Interviewer: The target is human group IID secretory phospholipase A2: GILNLNKMVKQVTGKMPILSYWPYGCHCGLGGRGQPKDATDWCCQTHDCCYDHLKTQGCSIYKDYYRYNFSQGNIHCSDKGSWCEQQLCACDKEVAFCLKRNLDTYQKRLRFYWRPHCRGQTPGC

The starting antibody Fv, with heavy (H:) and light (L:) chains each numbered sequentially, is: VH: QVQLQQSGPRLVRPSQTLSLTCAISGDSVSSSRPEWSWIRQSPSRGLEWLGRTIYFLGVNNDYAVSVKSRITVNPDTSRNQFTLQLNSVTPEDTALYYCARLGFNENSERRLYWGQGTLVTVSS VL: QSALTQPASVSGSPGQSITISCTGTSSDIGSDDVVSWYQQHPDKAPKVLLYDVSERASGVSSRFSGSKSGNTASLTISGLQAEDQADYHCSSEDDDDILVFGGGTKLTVL

Folding the sequences together gives this model.
């Protein structure tokens, strides 16, 4: 669920998602449109696609809860949950590490980006 | 076109609660993108950020360590405003208080919009 | 204890150029290009001059320009005018995305 995603991203990146990522660019936070602004925004676009796929498979992406361990900088998703829970954990793990890999190009000026100014063709999944 | 209009008392006695209101026009306090902040200014401390509220999947607040035990910032979506409450004030809380909005405007400028300021004096 | 260091005062004559510095750390000014400059006349709220280091807010004269090198940002005012006499503040955002301010600089136009 959303609490899983928030905790995992904070553990992996050190940034609080509600402050640093949810208002970021064109694709972070709730949905998205237009050309992603940078590598961090692309992480979010890819994550949106991951969630869209799980929705088509019948998963409750915002409500399904999953278990994982964070140790020595790595995320280990539990293999004891449902297929949806395992895949949701995998989607969230991928975005968390994608965001971490791109911390060096994270732009504070893209926080609070005004979504009506998101232009260009929205990438496909 | 975003405008912030402050109101509230200018004199507060020590140990009481300082309460200020910031009315918003040209935007909504429930917008998920900007953050809404309180900042104060005194000769001894200069400009000092006090806290913020962000409305995203509910209310999310963050406060400066120096005031965290005494401060509350509350959005009011029905009146399109947000408030500052600072408990147990002392003369050291005497300052010019500003509300502010950080976010993008219609011209893609990411900048701080300031209220007009309210000088609050804490004394007997 | 301001997080960013500015000189307490600077002075200049009409027509000259002056520069006000704002020094922080690698965690704020040094880490990102989110530096703002504000002009504050007596009894008035701060007015945004520059954002994102060098971008002028709408309606701000091209006499105001900004730059950054390492952990130090600079505001330059060219063609100094009497109306430029005011307090000038800088701000940045730290690693927790919290606004941090300089101590302010009083500009006197002689």
């Amino acid at each position: 669920g959303i609490l899983n995603l928030n905790k995992m991203v904070k553990q992996v990146t050190g940034k609080m998602p509600i402050l640093s990522y949810w208002p970021y660019g064109c694709h972070c936070g709730l949905g998205g449109r237009g050309q992603p602004k940078d590598a961090t925004d692309w992480c979010c676009q890819t994550h949106d696609c991951c969630y869209d796929h799980l929705k088509t498979q019948g998963c409750s992406i915002y409500k399904d809860y999953y278990r994982y361990n964070f140790s020595q900088g790595n995320i280990h998703c539990s293999d004891k949950g449902s297929w949806c829970e395992q895949q949701l954990c995998a989607c969230d793990k991928e975005v968390a590490f994608c965001l971490k890999r791109n911390l060096d190009t994270y732009q504070k000026r893209l926080r609070f980006y005004w979504r009506p100014h998101c232009r260009g063709q929205t990438p496909g999944c | 076109q975003v405008q912030l209009q402050q109101s509230g008392p200018r004199l507060v006695r020590p140990s009481q609660t300082l309460s200020l209101t910031c009315a918003i026009s040209g935007d909504s306090v429930s917008s998920s993108r900007p953050e809404w902040s309180w900042i104060r200014q005194s000769p001894s401390r200069g400009l000092e950020w006090l806290g913020r509220t962000i409305y995203f999947l509910g209310v999310n607040n963050d406060y400066a360590v120096s005031v965290k035990s005494r401060i509350t910032v509350n959005p009011d979506t029905s009146r399109n405003q947000f408030t500052l409450q600072l408990n147990s004030v002392t003369p050291e809380d005497t300052a010019l208080y500003y509300c502010a909005r950080l976010g993008f405007n219609e011209n893609s400028e990411r900048r701080l919009y300031w209220g007009q300021g309210t000088l609050v004096t804490v004394s007997s | 204890q301001s997080a960013l260091t500015q000189p307490a005062s600077v002075s200049g004559s009409p027509g000259q150029s002056i520069t006000i510095s704002c020094t922080g750390t690698s965690s704020d000014i040094g880490s990102d290009d989110v530096v703002s400059w504000y002009q504050q006349h007596p009894d008035k709220a701060p007015k945004v001059l520059l954002y994102d280091v060098s971008e002028r807010a709408s309606g701000v004269s091209s006499r105001f320009s900004g730059s950054k090198s390492g952990n130090t940002a600079s505001l330059t005012i060219s063609g100094l005018q009497a109306e430029d006499q005011a307090d000038y503040h800088c701000s940045s955002e730290d690693d927790d995305d919290i606004l941090v301010f300089g101590g302010g600089t009083k500009l006197t136009v002689l």

Designer: All structures and binding outcomes here are computed predictions, and none has been measured.

Interviewer: How does the first candidate, H:Ser108Arg with L:Asp95Trp, fare?

Designer: It ranks lower, so the start remains the running best. H:Ser108 in CDR-H3 hydrogen-bonds to target His117, while L:Asp95 in CDR-L3 grazes target Lys15 and Lys108. The bulkier pair may fit poorly, but the mutant cannot be placed reliably, and neither mutation can be singled out.

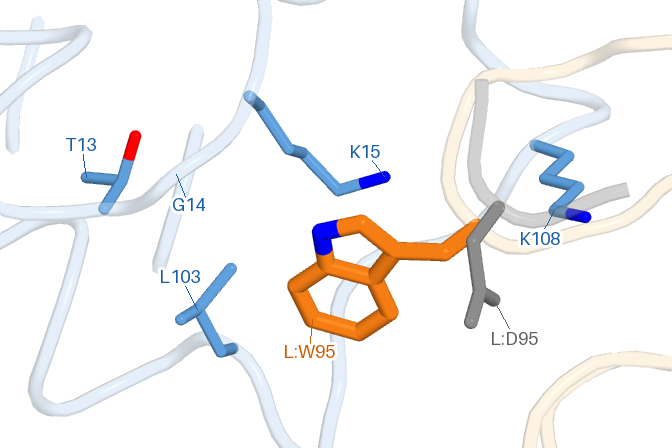
L:Asp95Trp, old side chain gray and new orange, with target residues including Lys15 and Lys108 in blue. Here and below, any dashes link polar atoms that lie close in one sampled model; the text counts only contacts that most of the models share.

Interviewer: What about H:Phe104Ser in CDR-H3?

Designer: It is predicted to improve binding and becomes the running best. The phenylalanine rests against target Phe112 and Tyr113, whereas serine hydrogen-bonds to their backbone and contacts target Trp114. This loop seems to suit a small polar partner that can reach its main chain.

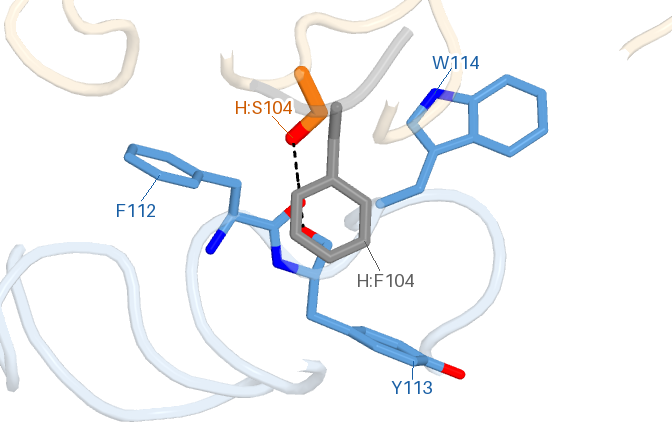
H:Phe104Ser with target Phe112, Tyr113 and Trp114, the old binder overlaid on the new pose.

Interviewer: And H:Arg33Tyr in CDR-H1?

Designer: That ranks far lower and is dropped. Arginine hydrogen-bonds to the backbone of target Pro23 and Tyr113, despite lying near the positive target Arg115. Losing those bonds may matter in this setting, but there is no dependable mutant structure to confirm it.

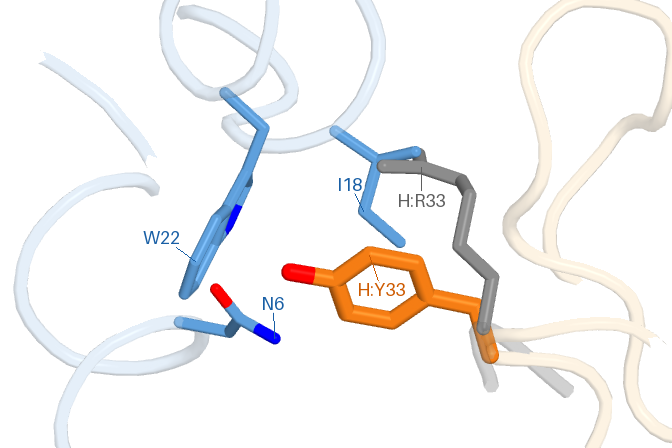
H:Arg33Tyr with target Asn6, Ile18 and Trp22, the old binder overlaid on the new pose.

Interviewer: What happens with H:Leu102Ile and L:Asp32Leu together?

Designer: Predicted binding is essentially unchanged, and neither is kept. Either isomer at H:102 in CDR-H3 contacts target Phe112. In CDR-L1, leucine still touches target Lys108 but gives up aspartate's salt bridge and hydrogen bond. New backbone bonds from H:Arg33 may compensate.

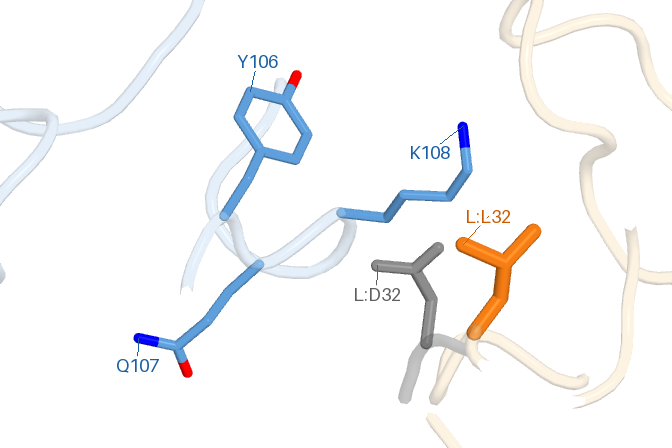
L:Asp32Leu with target Tyr106, Gln107 and Lys108.

Interviewer: How about H:Pro34His with H:Ser108Gly?

Designer: The modelled interface improves, and both carry forward. H:34 only brushes target Phe112 before and after, while H:108 loses a backbone hydrogen bond to target Trp114. Elsewhere, CDR-H2 gains contacts with target Ile18, Leu30 and Phe112. The loops may settle differently, though neither mutation can take sole credit.

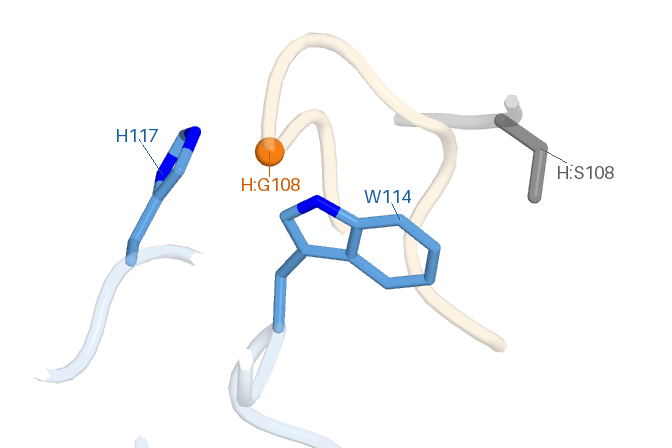
H:Ser108Gly with target Trp114 and His117, the old binder overlaid on the new pose.

Interviewer: What does H:Ile54Phe do in CDR-H2?

Designer: It ranks about level, so isoleucine stays. The ring exchanges target Phe112 for Ile18 and Leu19, while neighbouring binder residues lose contact with those two. Hydrophobic packing appears merely redistributed.

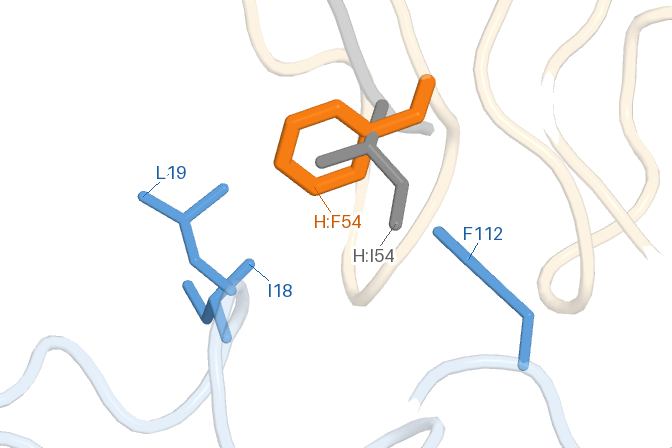
H:Ile54Phe with target Ile18, Leu19 and Phe112.

Interviewer: And H:Arg33Gly combined with H:Arg52Tyr?

Designer: The pair is expected to reduce affinity slightly and is set aside. Glycine forfeits H:Arg33's bonds to the target backbone. Tyrosine at H:52 in CDR-H2 keeps contact with target Leu19 and removes a positive charge near target Arg111, possibly offsetting some of that loss.

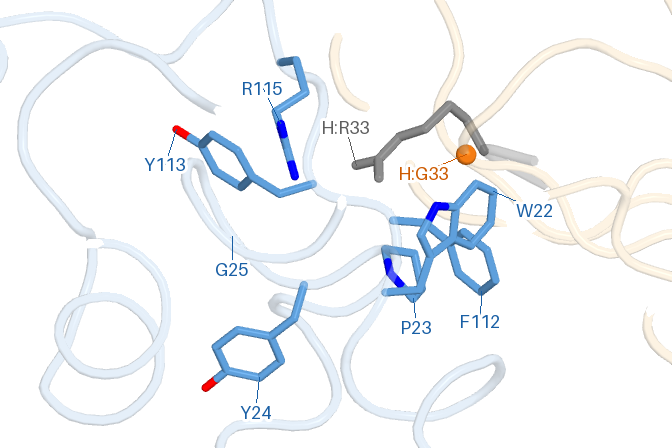
H:Arg33Gly with target Trp22, Pro23, Phe112, Tyr113 and Arg115.

Interviewer: Where does H:Gly108His rank?

Designer: Lower, so glycine remains. Histidine packs against and hydrogen-bonds to target Trp114 and His117, which glycine hardly reaches. However, other binder residues lose contact with target Leu30, Phe112 and Arg115. The local gain may come at the expense of the wider fit.

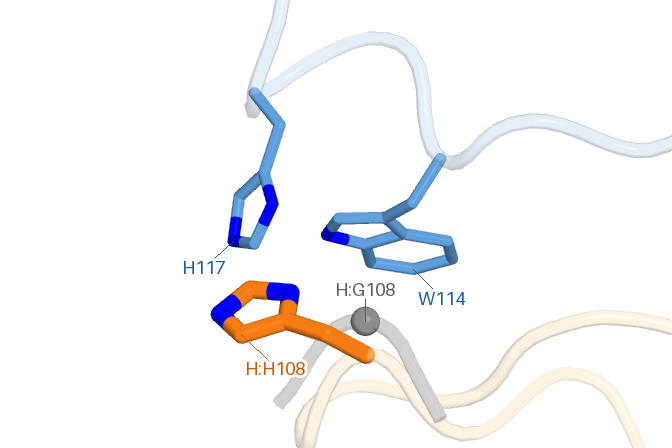
H:Gly108His with target Trp114 and His117.

Interviewer: What about H:Asn60Lys in CDR-H2?

Designer: Expected affinity holds steady, and the running best stands. Asparagine touches target Ile18, and the longer lysine also reaches Met16. Contacts elsewhere come and go, and a charged tip may offer little to these nonpolar residues.

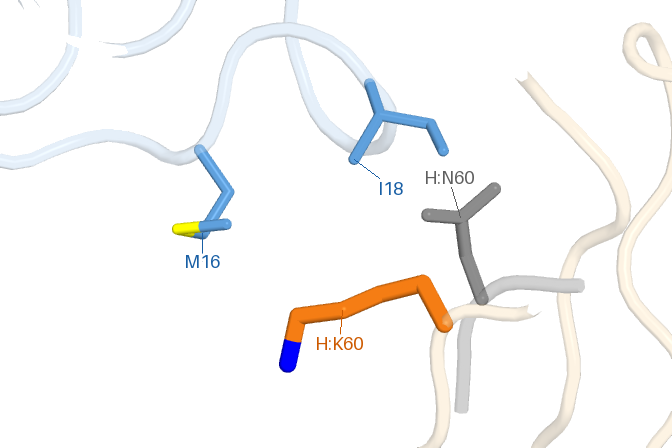
H:Asn60Lys with target Met16 and Ile18.

Interviewer: And H:Asn60Phe at the same position?

Designer: This is expected to enhance affinity and joins the running best. The ring extends contact from target Ile18 to Met16 and Leu19, although L:Asp95 loses its bonds to target Lys15 and Lys108. A broad nonpolar face probably covers this hydrophobic patch better than asparagine or lysine.

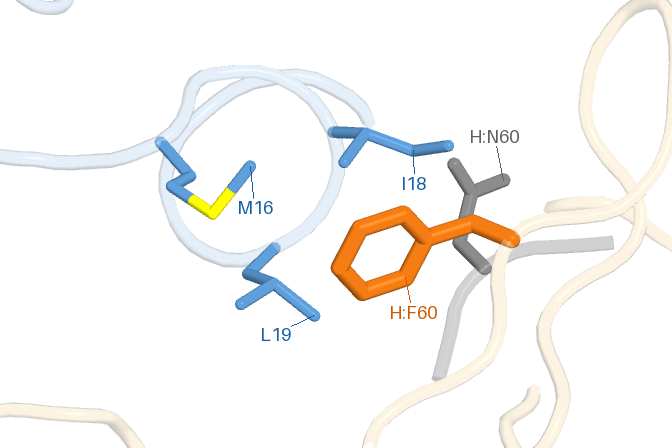
H:Asn60Phe with target Met16, Ile18 and Leu19.

Interviewer: How does H:Arg33Tyr fare alongside H:His34Phe?

Designer: The candidate ranks about the same and is not adopted. Tyrosine retains contact with target Arg115 but none of arginine's backbone bonds, and H:34 still only skims target Phe112. The earlier steep penalty is absent, so it seems to depend on the surrounding sequence.

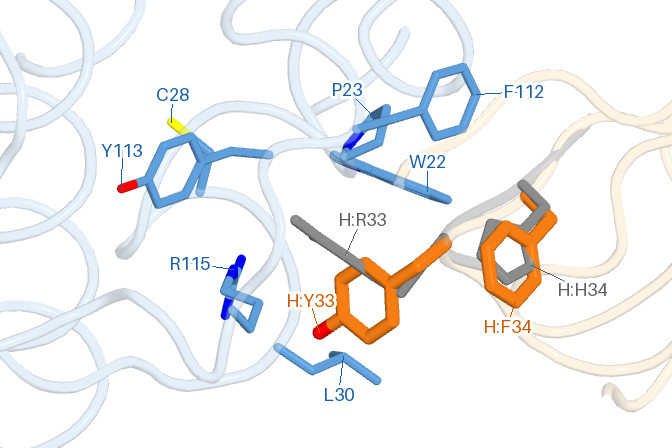
H:Arg33Tyr and H:His34Phe with target Pro23, Phe112, Tyr113 and Arg115.

Interviewer: And H:Arg33Tyr with H:Phe60Tyr?

Designer: Predicted binding again barely moves, leaving the running best in place. H:Tyr33 leans on target Pro23 without arginine's hydrogen bonds. H:Tyr60 covers target Met16, Ile18 and Leu19 as phenylalanine does, suggesting that either ring fits there.

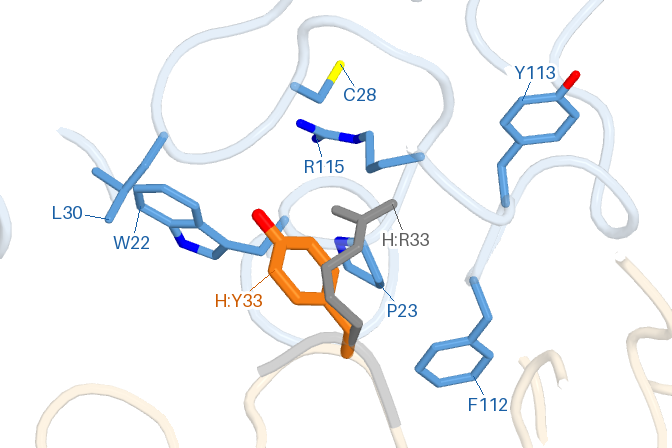
H:Arg33Tyr with target Trp22, Pro23, Tyr113 and Arg115.

Interviewer: What comes of L:Asp97Val with L:Ile98Arg in CDR-L3?

Designer: They are predicted to improve binding, and both are kept. Aspartate hydrogen-bonds to target Ser20 and forms a salt bridge with Arg111. Valine instead nestles against target Leu19, Lys108 and Arg111, plausibly using the hydrocarbon stems of the charged pair. L:98 has no consistent target contact in either form, but an indirect contribution cannot be excluded.

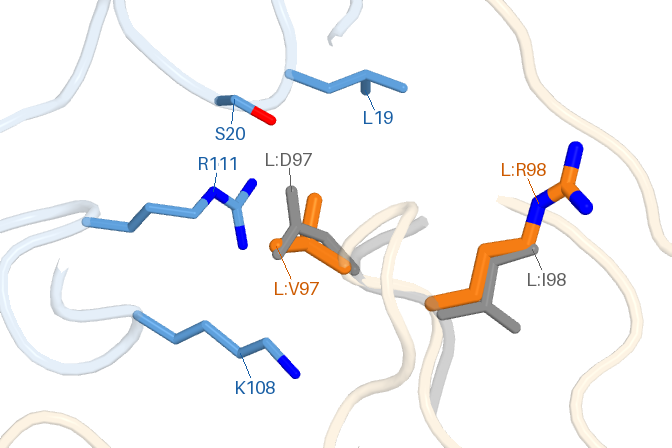
L:Asp97Val and L:Ile98Arg with target Leu19, Ser20, Lys108 and Arg111.

Interviewer: How about H:Asn107Arg in CDR-H3?

Designer: The ranking is much the same, so asparagine stays. It grazes target His117, and arginine only brushes that residue and Trp114, which suggests a peripheral position.

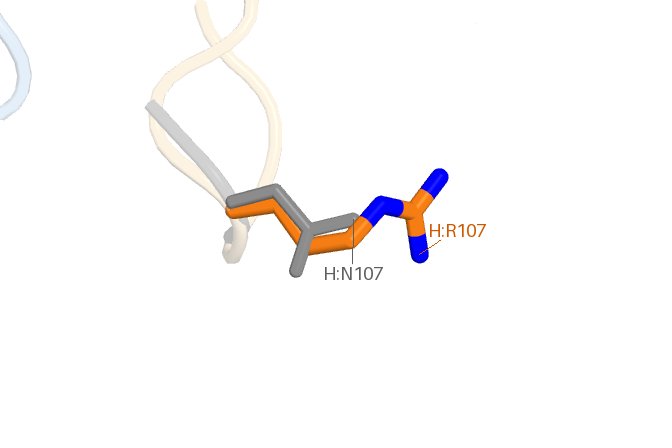
H:Asn107Arg, with no target residue close enough to draw.

Interviewer: What does H:Val59Phe do in CDR-H2?

Designer: It ranks higher and becomes the running best. Neither side chain makes lasting contact with the target. H:Phe56 gains contact with target Gly29, so the loop may shift, but the contacts do not clearly explain the gain.

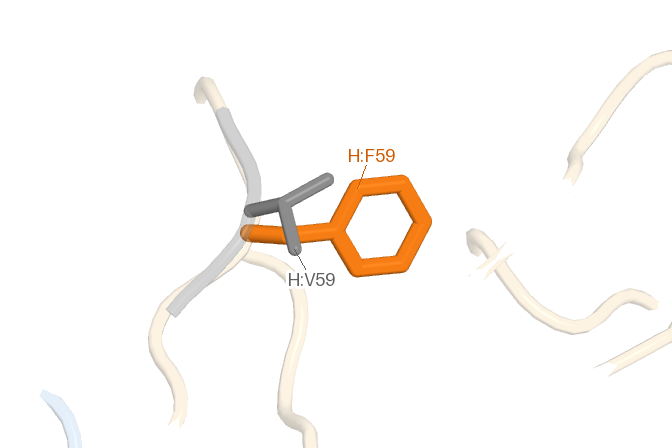
H:Val59Phe, with no target residue within drawing range.

Interviewer: And H:Asn105Asp in CDR-H3?

Designer: No real change in affinity is predicted, and it is not retained. Both residues scarcely touch target Trp114, and the added charge finds no partner.

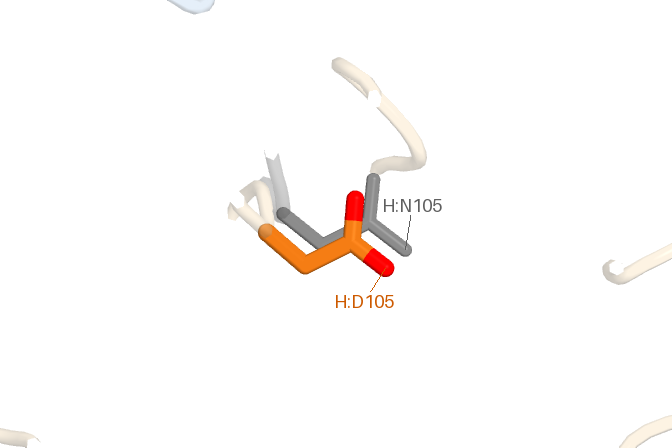
H:Asn105Asp, with no target residue near enough to show.

Interviewer: What about H:Leu57Thr in CDR-H2?

Designer: It ranks about equal, so leucine stays. Neither residue engages the target steadily, which probably makes the added polarity unimportant.

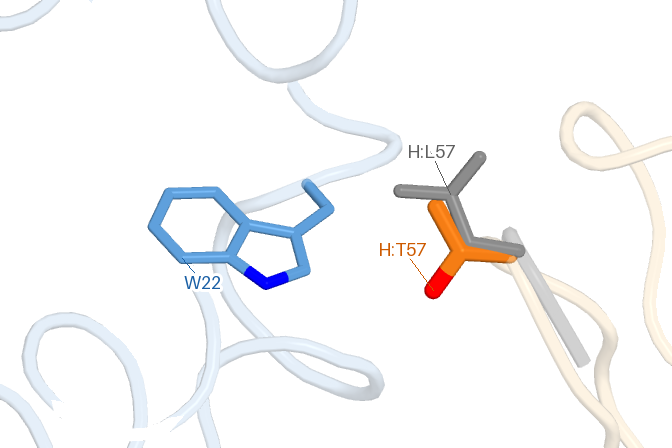
H:Leu57Thr with target Trp22.

Interviewer: Which design is best overall?

Designer: The one carrying H:Pro34His, H:Val59Phe, H:Asn60Phe, H:Phe104Ser, H:Ser108Gly, L:Asp97Val and L:Ile98Arg. It ranks far higher than the start, with a confidently predicted interface.

Its sequence is: VH: QVQLQQSGPRLVRPSQTLSLTCAISGDSVSSSRHEWSWIRQSPSRGLEWLGRTIYFLGFFNDYAVSVKSRITVNPDTSRNQFTLQLNSVTPEDTALYYCARLGSNENGERRLYWGQGTLVTVSS VL: QSALTQPASVSGSPGQSITISCTGTSSDIGSDDVVSWYQQHPDKAPKVLLYDVSERASGVSSRFSGSKSGNTASLTISGLQAEDQADYHCSSEDDDVRLVFGGGTKLTVL

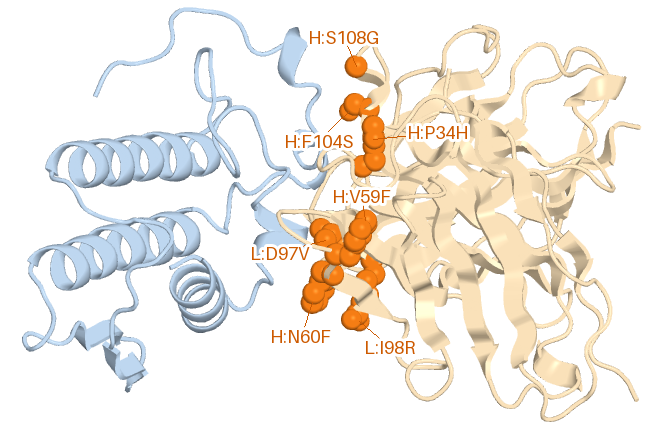
The whole final complex, target pale blue and binder pale orange, with side chains that differ from the start as orange spheres.

Interviewer: What does this target want from a binder?

Designer: The predictions favor hydrophobic cover for target Met16, Ile18, Leu19 and Trp22, supplied by aromatic rings at H:56 and H:60, with H:Ile54 and L:Val97 alongside. At H:104, they favor a small hydrogen-bonding side chain facing the backbone of target Phe112, whose ring region is also met by the aliphatic H:Leu102.

The basic stretch mostly keeps polar partners. H:Glu35 and L:Glu93 form salt bridges with target Arg111, while L:Ser31 and L:Asp32 hydrogen-bond to target Lys108, though no candidate tests these individually. Arginine is the safer choice at H:33, where it reaches the target backbone, but tyrosine is tolerated in some combinations. Phenylalanine is favored at H:59 despite lacking steady contact.

The predictions argue against bulk at H:104 and H:108, and against adding local contacts at the cost of packing across the rest of the site.